Q: What surface of the target does the binder cover?

A: The target is the ribonuclease E inhibitor RraB from Alteromonadaceae. The binder, an antibody Fv, covers one face of a helix bearing charged and hydrophobic side chains, along with the strand and loops nearby. All structures here are modelled, so every effect on binding is a prediction rather than a measurement.

Q: The target sequence is: MIENKLRCLSNSGFDLSGQRRIEFEFYMTTKVSLDKLFSKLNVQDGSAQLIRRKLKSGGYSLRVRCQVYCNSKHIGEWLSFYTIVGRECNAILENWRFVVRT

The starting binder is: VH: EVQLVESGGGLVQPGGSLRLSCAASGFTGYILATHWVRQAPGKGLEWVASIFTVTGNTYYADSVKGRFTISADTSKNTAYLQMNSLRAEDTAVYYCARVVFYRGAPIMAYWGQGTLVTVSS VL: DIQMTQSPSSLSASVGDRVTITCRASQSIYNVLAWYQQKPGKAPKLLIYSASTLQSGVPSRFSGSRSGTDFTLTISSLQPEDFATYYCQQDYSNYYTFGQGTKVEIK

Structure prediction before any mutation:
């Protein structure tokens, strides 16, 4: 999973050296879950950028942007953390992606 | 309050097998990965194997690849090291260590007391 | 594999001395390096992570620094409880590597 995504990006010419800005995206159905997750993530990593959104389809999104070294070890550690903290807050970690500069 | 307890070490003949266990208790943080690190008598630390909590991905040192298998039972908060085809050079104290998320970083902050494996005829 | 070359292999020092231990990585690991202290018969104890960040409960006399692929652990004023073996560890790759260790002995 991680290795396949990294290989596809490298084959497309993305530079994976050093740290890159990665966005982890959560979904939850209630504002209570959103607020709980937001609070926990602010305590755990104050340098991460947190972007909350209410979805037109119903439910809520929380996107977390942070700097991560782009190998399977570091991404795997962050995926482990975000998945576990999400489960505690009744939130699902749905995706992760590189943040395109704009 | 945080404890990691290794067990399963002992005396074994070359070619034999052992299964080490690492039970965790008292953790209040987020456990991201578990490692086994060994130390031969009078020698330095050598990383052996890793397992990641969520992905289940495993990594092995070349010296043990194909002979050792790391695994975890999340319901028991326990990691294991199955050691097969043991050799004299595998004689060491085996430590279990856990990576936790702390203040924006993964850190290998928690270590067990170690369990001795002796491989001798 | 990333090789970690640690020096010296041992040193003798007196209480109150300034002690410096170095570690060199065979390639860039950025600042993804940890320092451990180990006393005889005990498990390693994390002192420093991310090259320079002190772990909770570690005395401020310990510090870490980085210059490129060279990493330094410094003890500003050695105390009796600091006589131990010290290890660096790169935490950048999936294949974790420790330095060979530095034994700090009483003079």
């Amino acid at each position: 999973m991680i290795e396949n995504k990294l290989r596809c990006l490298s084959n497309s010419g993305f530079d994976l050296s050093g740290q890159r800005r990665i966005e982890f995206e959560f979904y939850m159905t209630t504002k209570v879950s959103l607020d709980k997750l937001f609070s926990k993530l602010n305590v755990q990593d104050g340098s991460a950028q947190l972007i909350r959104r209410k979805l037109k389809s119903g439910g809520y999104s929380l996107r977390v942007r942070c700097q991560v070294y782009c190998n399977s070890k570091h991404i795997g550690e962050w995926l482990s953390f975000y998945t576990i903290v999400g489960r505690e807050c009744n939130a699902i970690l749905e995706n992760w992606r590189f943040v395109v500069r704009t | 309050e945080v404890q990691l307890v290794e067990s399963g070490g002992g005396l074994v003949q070359p070619g034999g097998s052992l299964r080490l266990s690492c039970a965790a208790s008292g953790f209040t943080g987020y456990i991201l990965a578990t490692h086994w690190v060994r130390q031969a008598p009078g020698k330095g630390l050598e990383w052996v194997a890793s397992i990641f909590t969520v992905t289940g991905n495993t990594y092995y040192a070349d010296s043990v690849k194909g002979r050792f298998t790391i695994s975890a039972d999340t319901s028991k908060n326990t990691a294991y090291l199955q050691m097969n085809s043991l050799r004299a050079e595998d004689t060491a104290v085996y430590y279990c260590a856990r990576v936790v998320f702390y203040r924006g970083a993964p850190i290998m902050a928690y270590w067990g007391q170690g369990t001795l494996v002796t491989v001798s005829s | 594999d990333i090789q970690m070359t640690q020096s010296p292999s041992s040193l003798s020092a007196s209480v109150g001395d300034r002690v410096t231990i170095t570690c060199r990585a065979s390639q860039s690991i950025y600042n993804v390096l940890a320092w451990y202290q180990q006393k005889p018969g005990k498990a390693p104890k994390l002192l420093i992570y991310s090259a320079s960040t002190l772990q909770s409960g570690v005395p401020s006399r310990f510090s870490g620094s980085r210059s490129g692929t060279d990493f330094t652990l410094t003890i500003s004023s050695l105390q009796p409880e600091d006589f131990a073996t010290y290890y660096c560890q790169q935490d950048y790759s999936n294949y974790y590597t420790f330095g060979q260790g530095t034994k700090v002995e009483i003079k």

How are residues labelled?

A: Binder residues carry HC or LC, for heavy or light chain, and all others are the target's. Numbering is sequential along each chain.

Q: If I introduce HC Phe101Trp and LC Val32Ala, does binding go down?

A: No, predicted binding goes up. HC Trp101 keeps the phenylalanine's packing against Gln44, Asp45, Trp78 and Phe81, and its ring NH can donate the new hydrogen bond to the Gln44 backbone. The smaller LC Ala32 still touches Tyr69 but leaves His74. Neither mutation can claim the gain alone, and both carry forward.

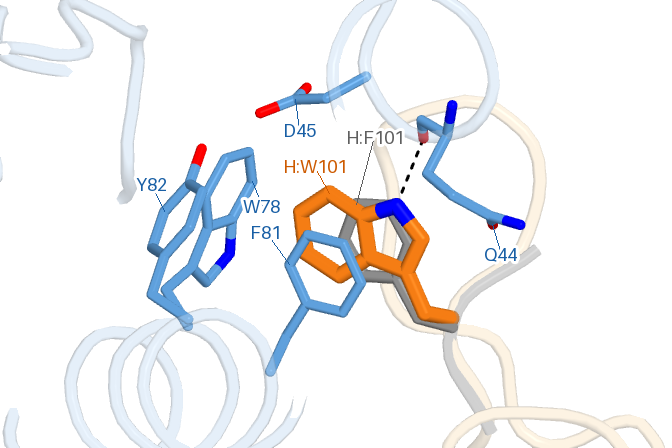
HC Phe101Trp beside Gln44, Asp45, Trp78 and Phe81, with the old side chain gray, the new one orange and target residues blue. In every panel, a dashed line is a polar contact in that particular model; some don't hold up in repeat predictions, and the text doesn't count them.

Q: Is the mutant with HC Phe52Asp, HC Val54Asn and LC Asn31Phe a better binder than the running best?

A: No, it is predicted to be poorer. HC Phe52 lies against Lys73, Gly76 and Glu77, whereas aspartate finds no steady contact, perhaps repelled by Glu77. HC Asn54 hydrogen-bonds to Ser80 but gives up the valine's packing on Ser80 and Thr83. LC Phe31 keeps the backbone bond to Tyr69.

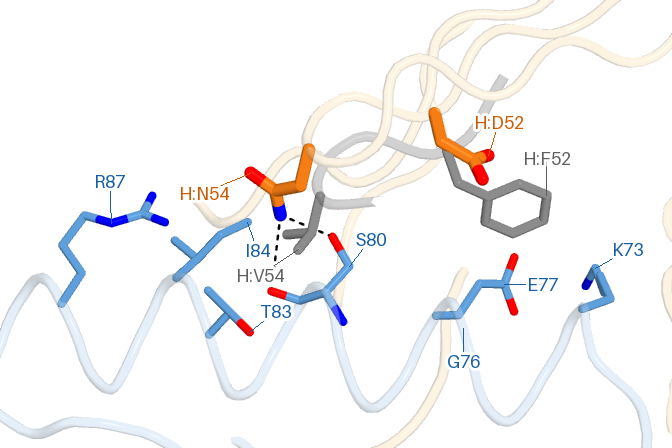
HC Phe52Asp and HC Val54Asn near Lys73, Gly76, Glu77, Ser80, Thr83 and Ile84.

Q: Say we engineer in HC Ala33Ser. Gain, loss or no real change?

A: No real change is predicted. Neither side chain makes steady contact with the target, so the added hydroxyl seems to have little to offer.

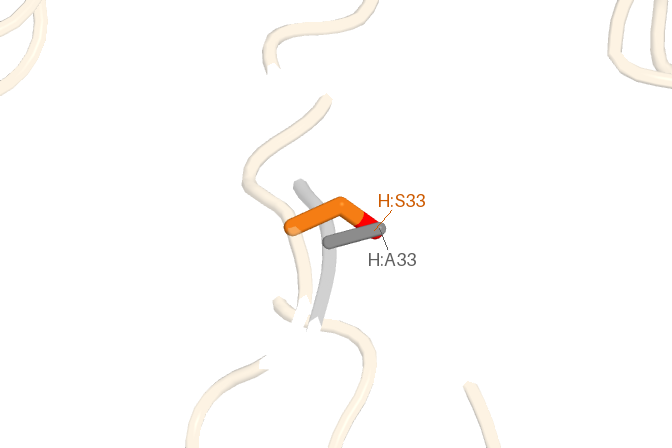
HC Ala33Ser, with no target residue close enough to draw.

Q: Is the binder worse after HC Phe52Asn than the running best?

A: No, it is predicted to bind better, and the mutation stays. The ring's packing gives way to hydrogen bonds with Ser80 and the Gly76 backbone. A neutral amide can donate hydrogen bonds where aspartate cannot, which may be why it suits this spot. The gain comes even though LC Asp91 loses its salt bridge to Lys73.

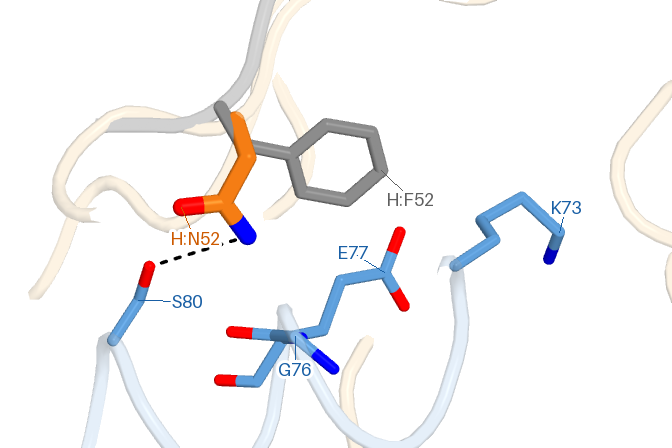
HC Phe52Asn beside Lys73, Gly76, Glu77 and Ser80.

Q: With HC Val54Ile, LC Tyr92Leu and LC Asn94Asp, does binding drop?

A: No, it holds steady in the prediction. HC Ile54 meets Ser80, Thr83 and Ile84 just as valine does. LC Leu92 still rests on Tyr69 but loses the hydrogen bond to the Gly18 backbone. LC Asp94 gains a bond to Ser72 while bringing its charge close to Glu3, so these effects may cancel.

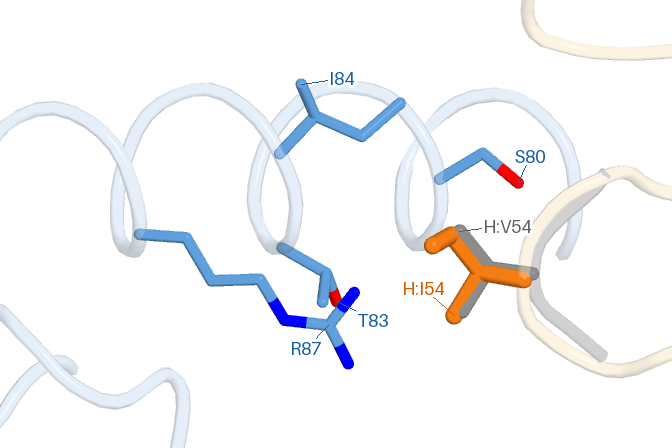
HC Val54Ile beside Ser80, Thr83 and Ile84.

Q: Do HC Leu32His and LC Asp91Asn make a better binder than the running best?

A: No, the prediction is far poorer, and the binder has no reliable placement on the target. In the running best, HC Leu32 sits against Glu77, Ser80 and Phe81, and the LC Asp91 backbone bonds to Lys73 and His74. A polar histidine may fit badly in the leucine's place, but without a trustworthy structure the cause is uncertain.

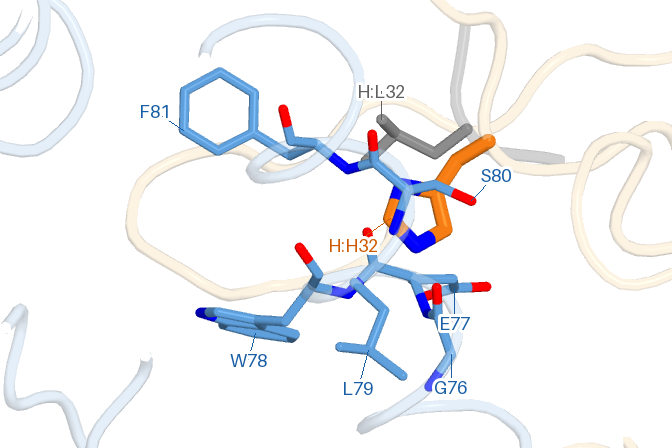
HC Leu32His laid onto the earlier design's pose, near Glu77, Ser80 and Phe81.

Q: Say we put in HC Trp101Phe, LC Ala32Val and LC Tyr96Leu. Gain, loss or neither?

A: Neither, by the prediction. HC Phe101 loses the bond to Gln44 but keeps the packing, LC Val32 still touches Tyr69, and LC Leu96 replaces tyrosine against Lys73. This undoes the first mutant at no evident cost, so that pair's advantage may depend on the surrounding residues.

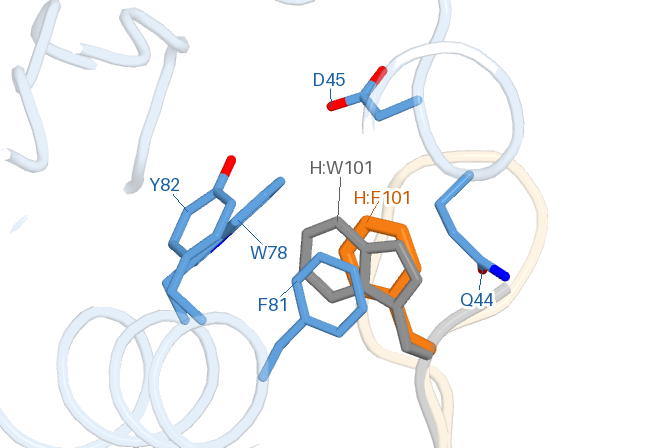
HC Trp101Phe beside Gln44, Asp45, Trp78 and Phe81.

Q: Is binding worse after HC Arg103Ser?

A: No, it is predicted to be about the same. Arginine and serine both only graze Gln44, so the long, charged side chain apparently contributes little.

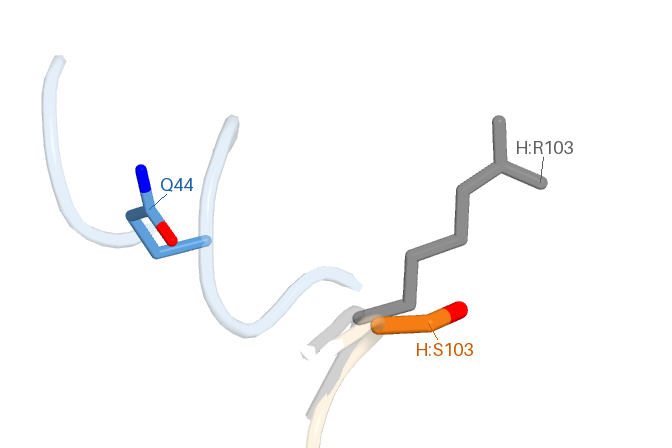
HC Arg103Ser near Gln44.

Q: If I introduce HC Tyr59Phe, HC Trp101Val and LC Asn94Ser, does binding go down?

A: Yes, predicted binding drops sharply. Without its hydroxyl, HC Phe59 loses the hydrogen bonds to Ser72 and the Lys73 backbone. HC Val101 reaches only Phe81, leaving Gln44, Asp45 and Trp78 behind. LC Ser94 loses the asparagine's packing on Asn71 and its bond to the Lys73 backbone. Any of these could contribute.

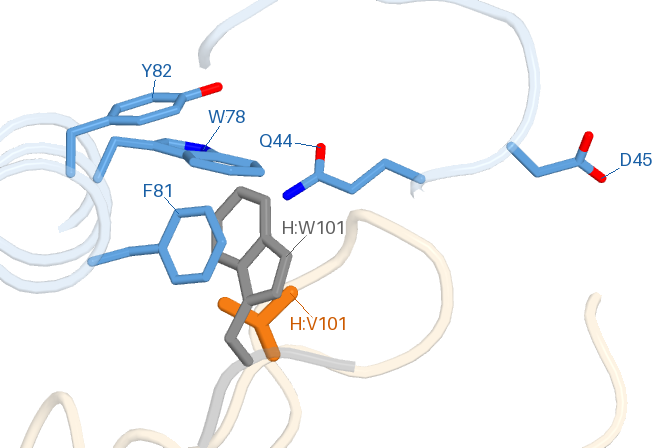
HC Trp101Val near Gln44, Asp45, Trp78 and Phe81.

Q: Is the version with LC Asn31Trp, LC Asn94Gln and LC Tyr95Asp better than the running best?

A: No, they are predicted to be on par. LC Trp31 keeps the backbone bond to Tyr69. LC Gln94 stays against Asn71 and shifts its hydrogen bond from the Lys73 backbone to that of Ser72. LC Asp95 has no steady contact, but the tyrosine only brushes Lys73, so there is little to lose.

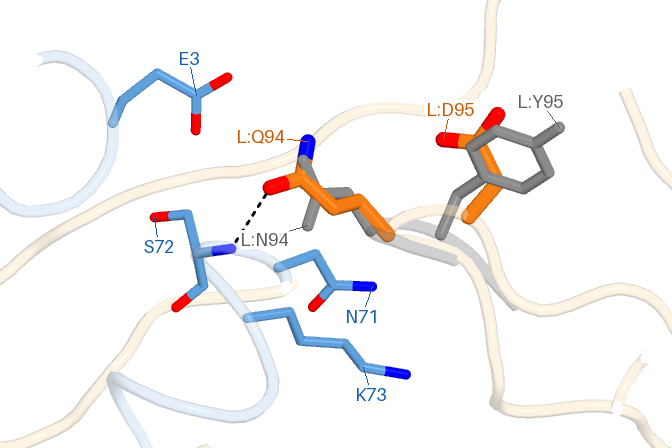
LC Asn94Gln and LC Tyr95Asp near Asn71, Ser72 and Lys73.

Q: Say we engineer in LC Asn31Leu. Gain, loss or no real change?

A: No real change is expected. This position bonds to Tyr69 through its backbone, which probably explains why asparagine, phenylalanine, tryptophan and leucine all keep the contact.

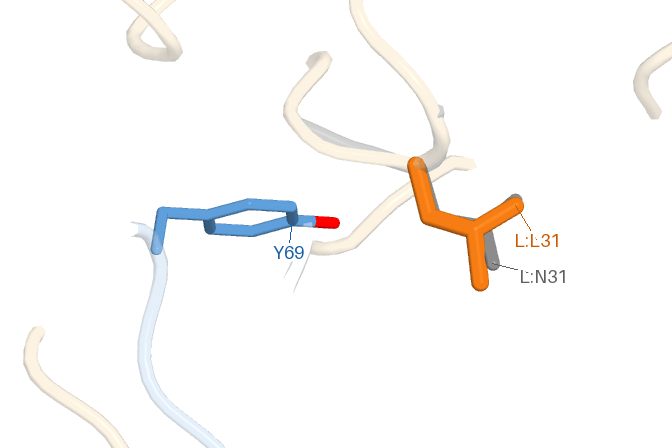
LC Asn31Leu beside Tyr69.

Q: Is the binder worse after HC Tyr59Trp, LC Ala32Tyr and LC Tyr96Phe?

A: Yes, it is predicted to bind much worse. HC Trp59 still touches Lys73 but loses the tyrosine's hydrogen bonds and its contact with Ser72. LC Tyr32 adds contact with His74, yet may crowd its neighbors, as LC Asn31 and LC Tyr92 lose bonds to Tyr69 and Gly18. LC Phe96 stays against Lys73. Both mutants that replace HC Tyr59 fare badly, which suggests its hydroxyl matters, though neither isolates it.

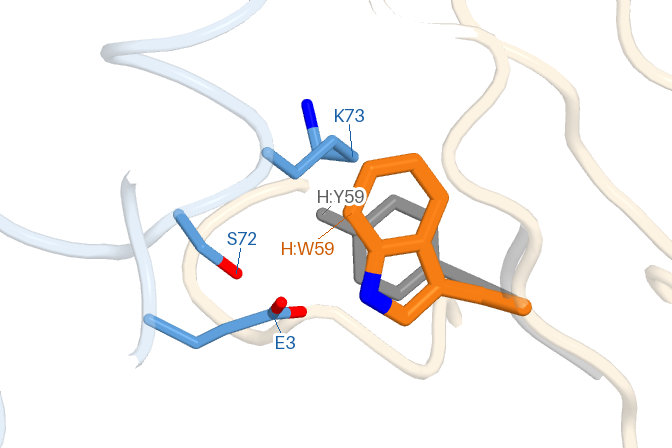
HC Tyr59Trp near Ser72 and Lys73.

Q: With HC Pro106Asn and LC Asp91Ser, does binding go down?

A: Yes, it falls steeply in the prediction. HC Asn106 gains a hydrogen bond to Glu77 but loses the proline's packing on Trp78. HC Trp101, in the same loop, also lets go of Gln44, so the rigid proline may hold that loop in shape. LC Ser91 keeps the backbone bonds to Lys73 and His74.

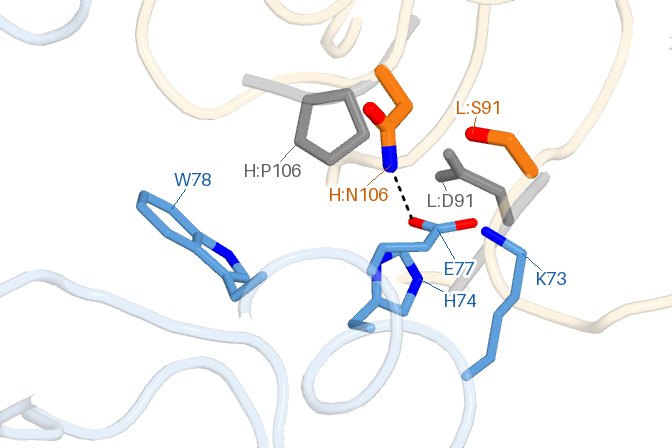
HC Pro106Asn and LC Asp91Ser near Lys73, His74, Glu77 and Trp78.

Q: Do HC Ala33Ser, LC Asp91Ser and LC Tyr96Asp give a better binder than the running best?

A: Yes, it is predicted to be better, and all three carry forward. LC Asp96 forms a salt bridge with Lys73, where tyrosine only packs. LC Ser91 keeps its backbone bonds and removes a negative charge near Glu77, while HC Ser33, like the alanine, only skims Glu77. Relocating the acid plausibly explains the gain, though no mutant isolates it. The result also points to HC Pro106Asn as the likelier cause of the previous loss.

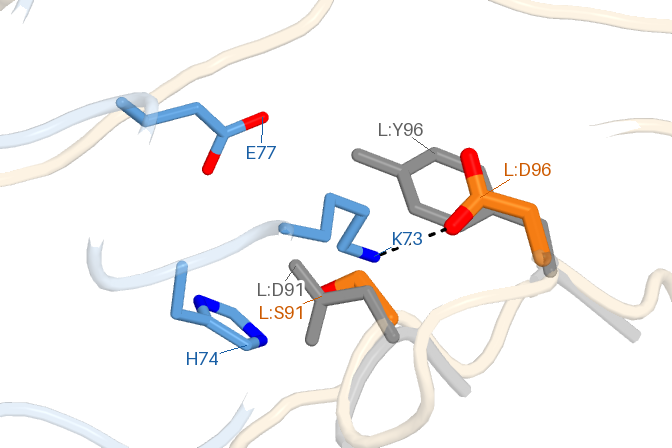
LC Asp91Ser and LC Tyr96Asp near Lys73, His74 and Glu77.

Q: Say we add LC Asn94Thr. Gain, loss or no real change?

A: No real change is predicted. Threonine stays against Asn71 and Lys73 but loses the hydrogen bonds to Ser72 and the Lys73 backbone, so those bonds appear dispensable here.

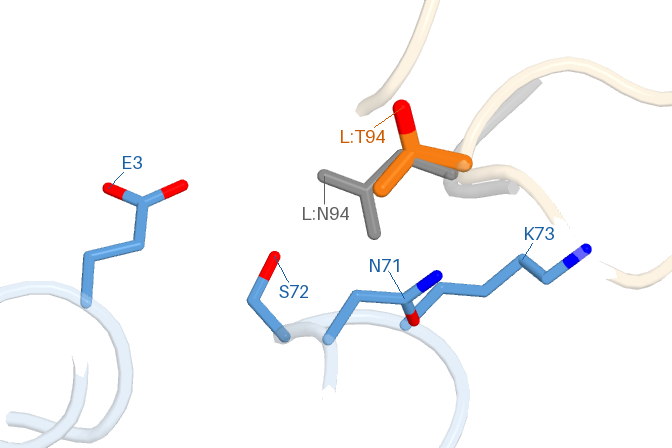
LC Asn94Thr beside Asn71, Ser72 and Lys73.

Q: Which design is the best overall?

A: The one carrying HC Ala33Ser, HC Phe52Asn, HC Phe101Trp, LC Val32Ala, LC Asp91Ser and LC Tyr96Asp. It is predicted to bind far better than the start, with a confidently modelled interface.

Its sequence is: VH: EVQLVESGGGLVQPGGSLRLSCAASGFTGYILSTHWVRQAPGKGLEWVASINTVTGNTYYADSVKGRFTISADTSKNTAYLQMNSLRAEDTAVYYCARVVWYRGAPIMAYWGQGTLVTVSS VL: DIQMTQSPSSLSASVGDRVTITCRASQSIYNALAWYQQKPGKAPKLLIYSASTLQSGVPSRFSGSRSGTDFTLTISSLQPEDFATYYCQQSYSNYDTFGQGTKVEIK

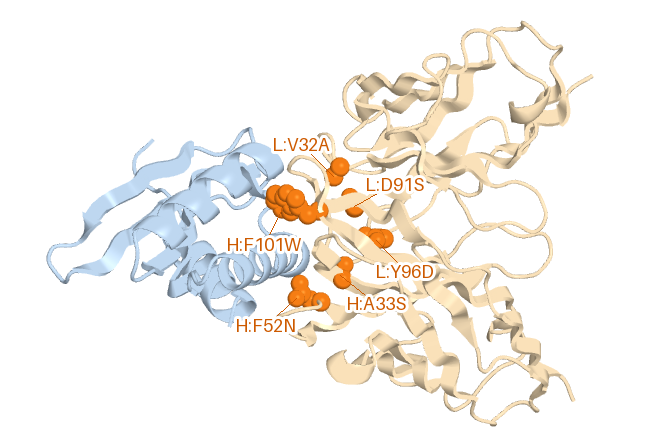
The final complex, with the target pale blue, the binder pale orange and side chains that differ from the start as orange spheres.

Q: What does this target want from a binder?

A: Along the helix, the predictions favor a neutral amide at HC 52 for Gly76 and Ser80, which is the only gain traced to a single mutation. They also favor a large aromatic at HC 101 against Trp78 and Phe81, valine or isoleucine at HC 54, and keeping HC Leu32 and HC Pro106. HC Tyr30 covers Phe81, Ile84, Val85 and Glu88, but is untested.

Around Lys73, they favor tyrosine at HC 59 and aspartate at LC 96 together with serine at LC 91. LC 31 and LC 91 to 93 hold the target largely through their backbones. LC 31, LC 94 and HC 103 tolerate some substitution.

The changes to avoid are an acid at HC 52, a small side chain at HC 101, a bulky one at LC 32, and replacing HC Leu32, HC Tyr59 or HC Pro106. Each appears only alongside other mutations, so these warnings remain inferences.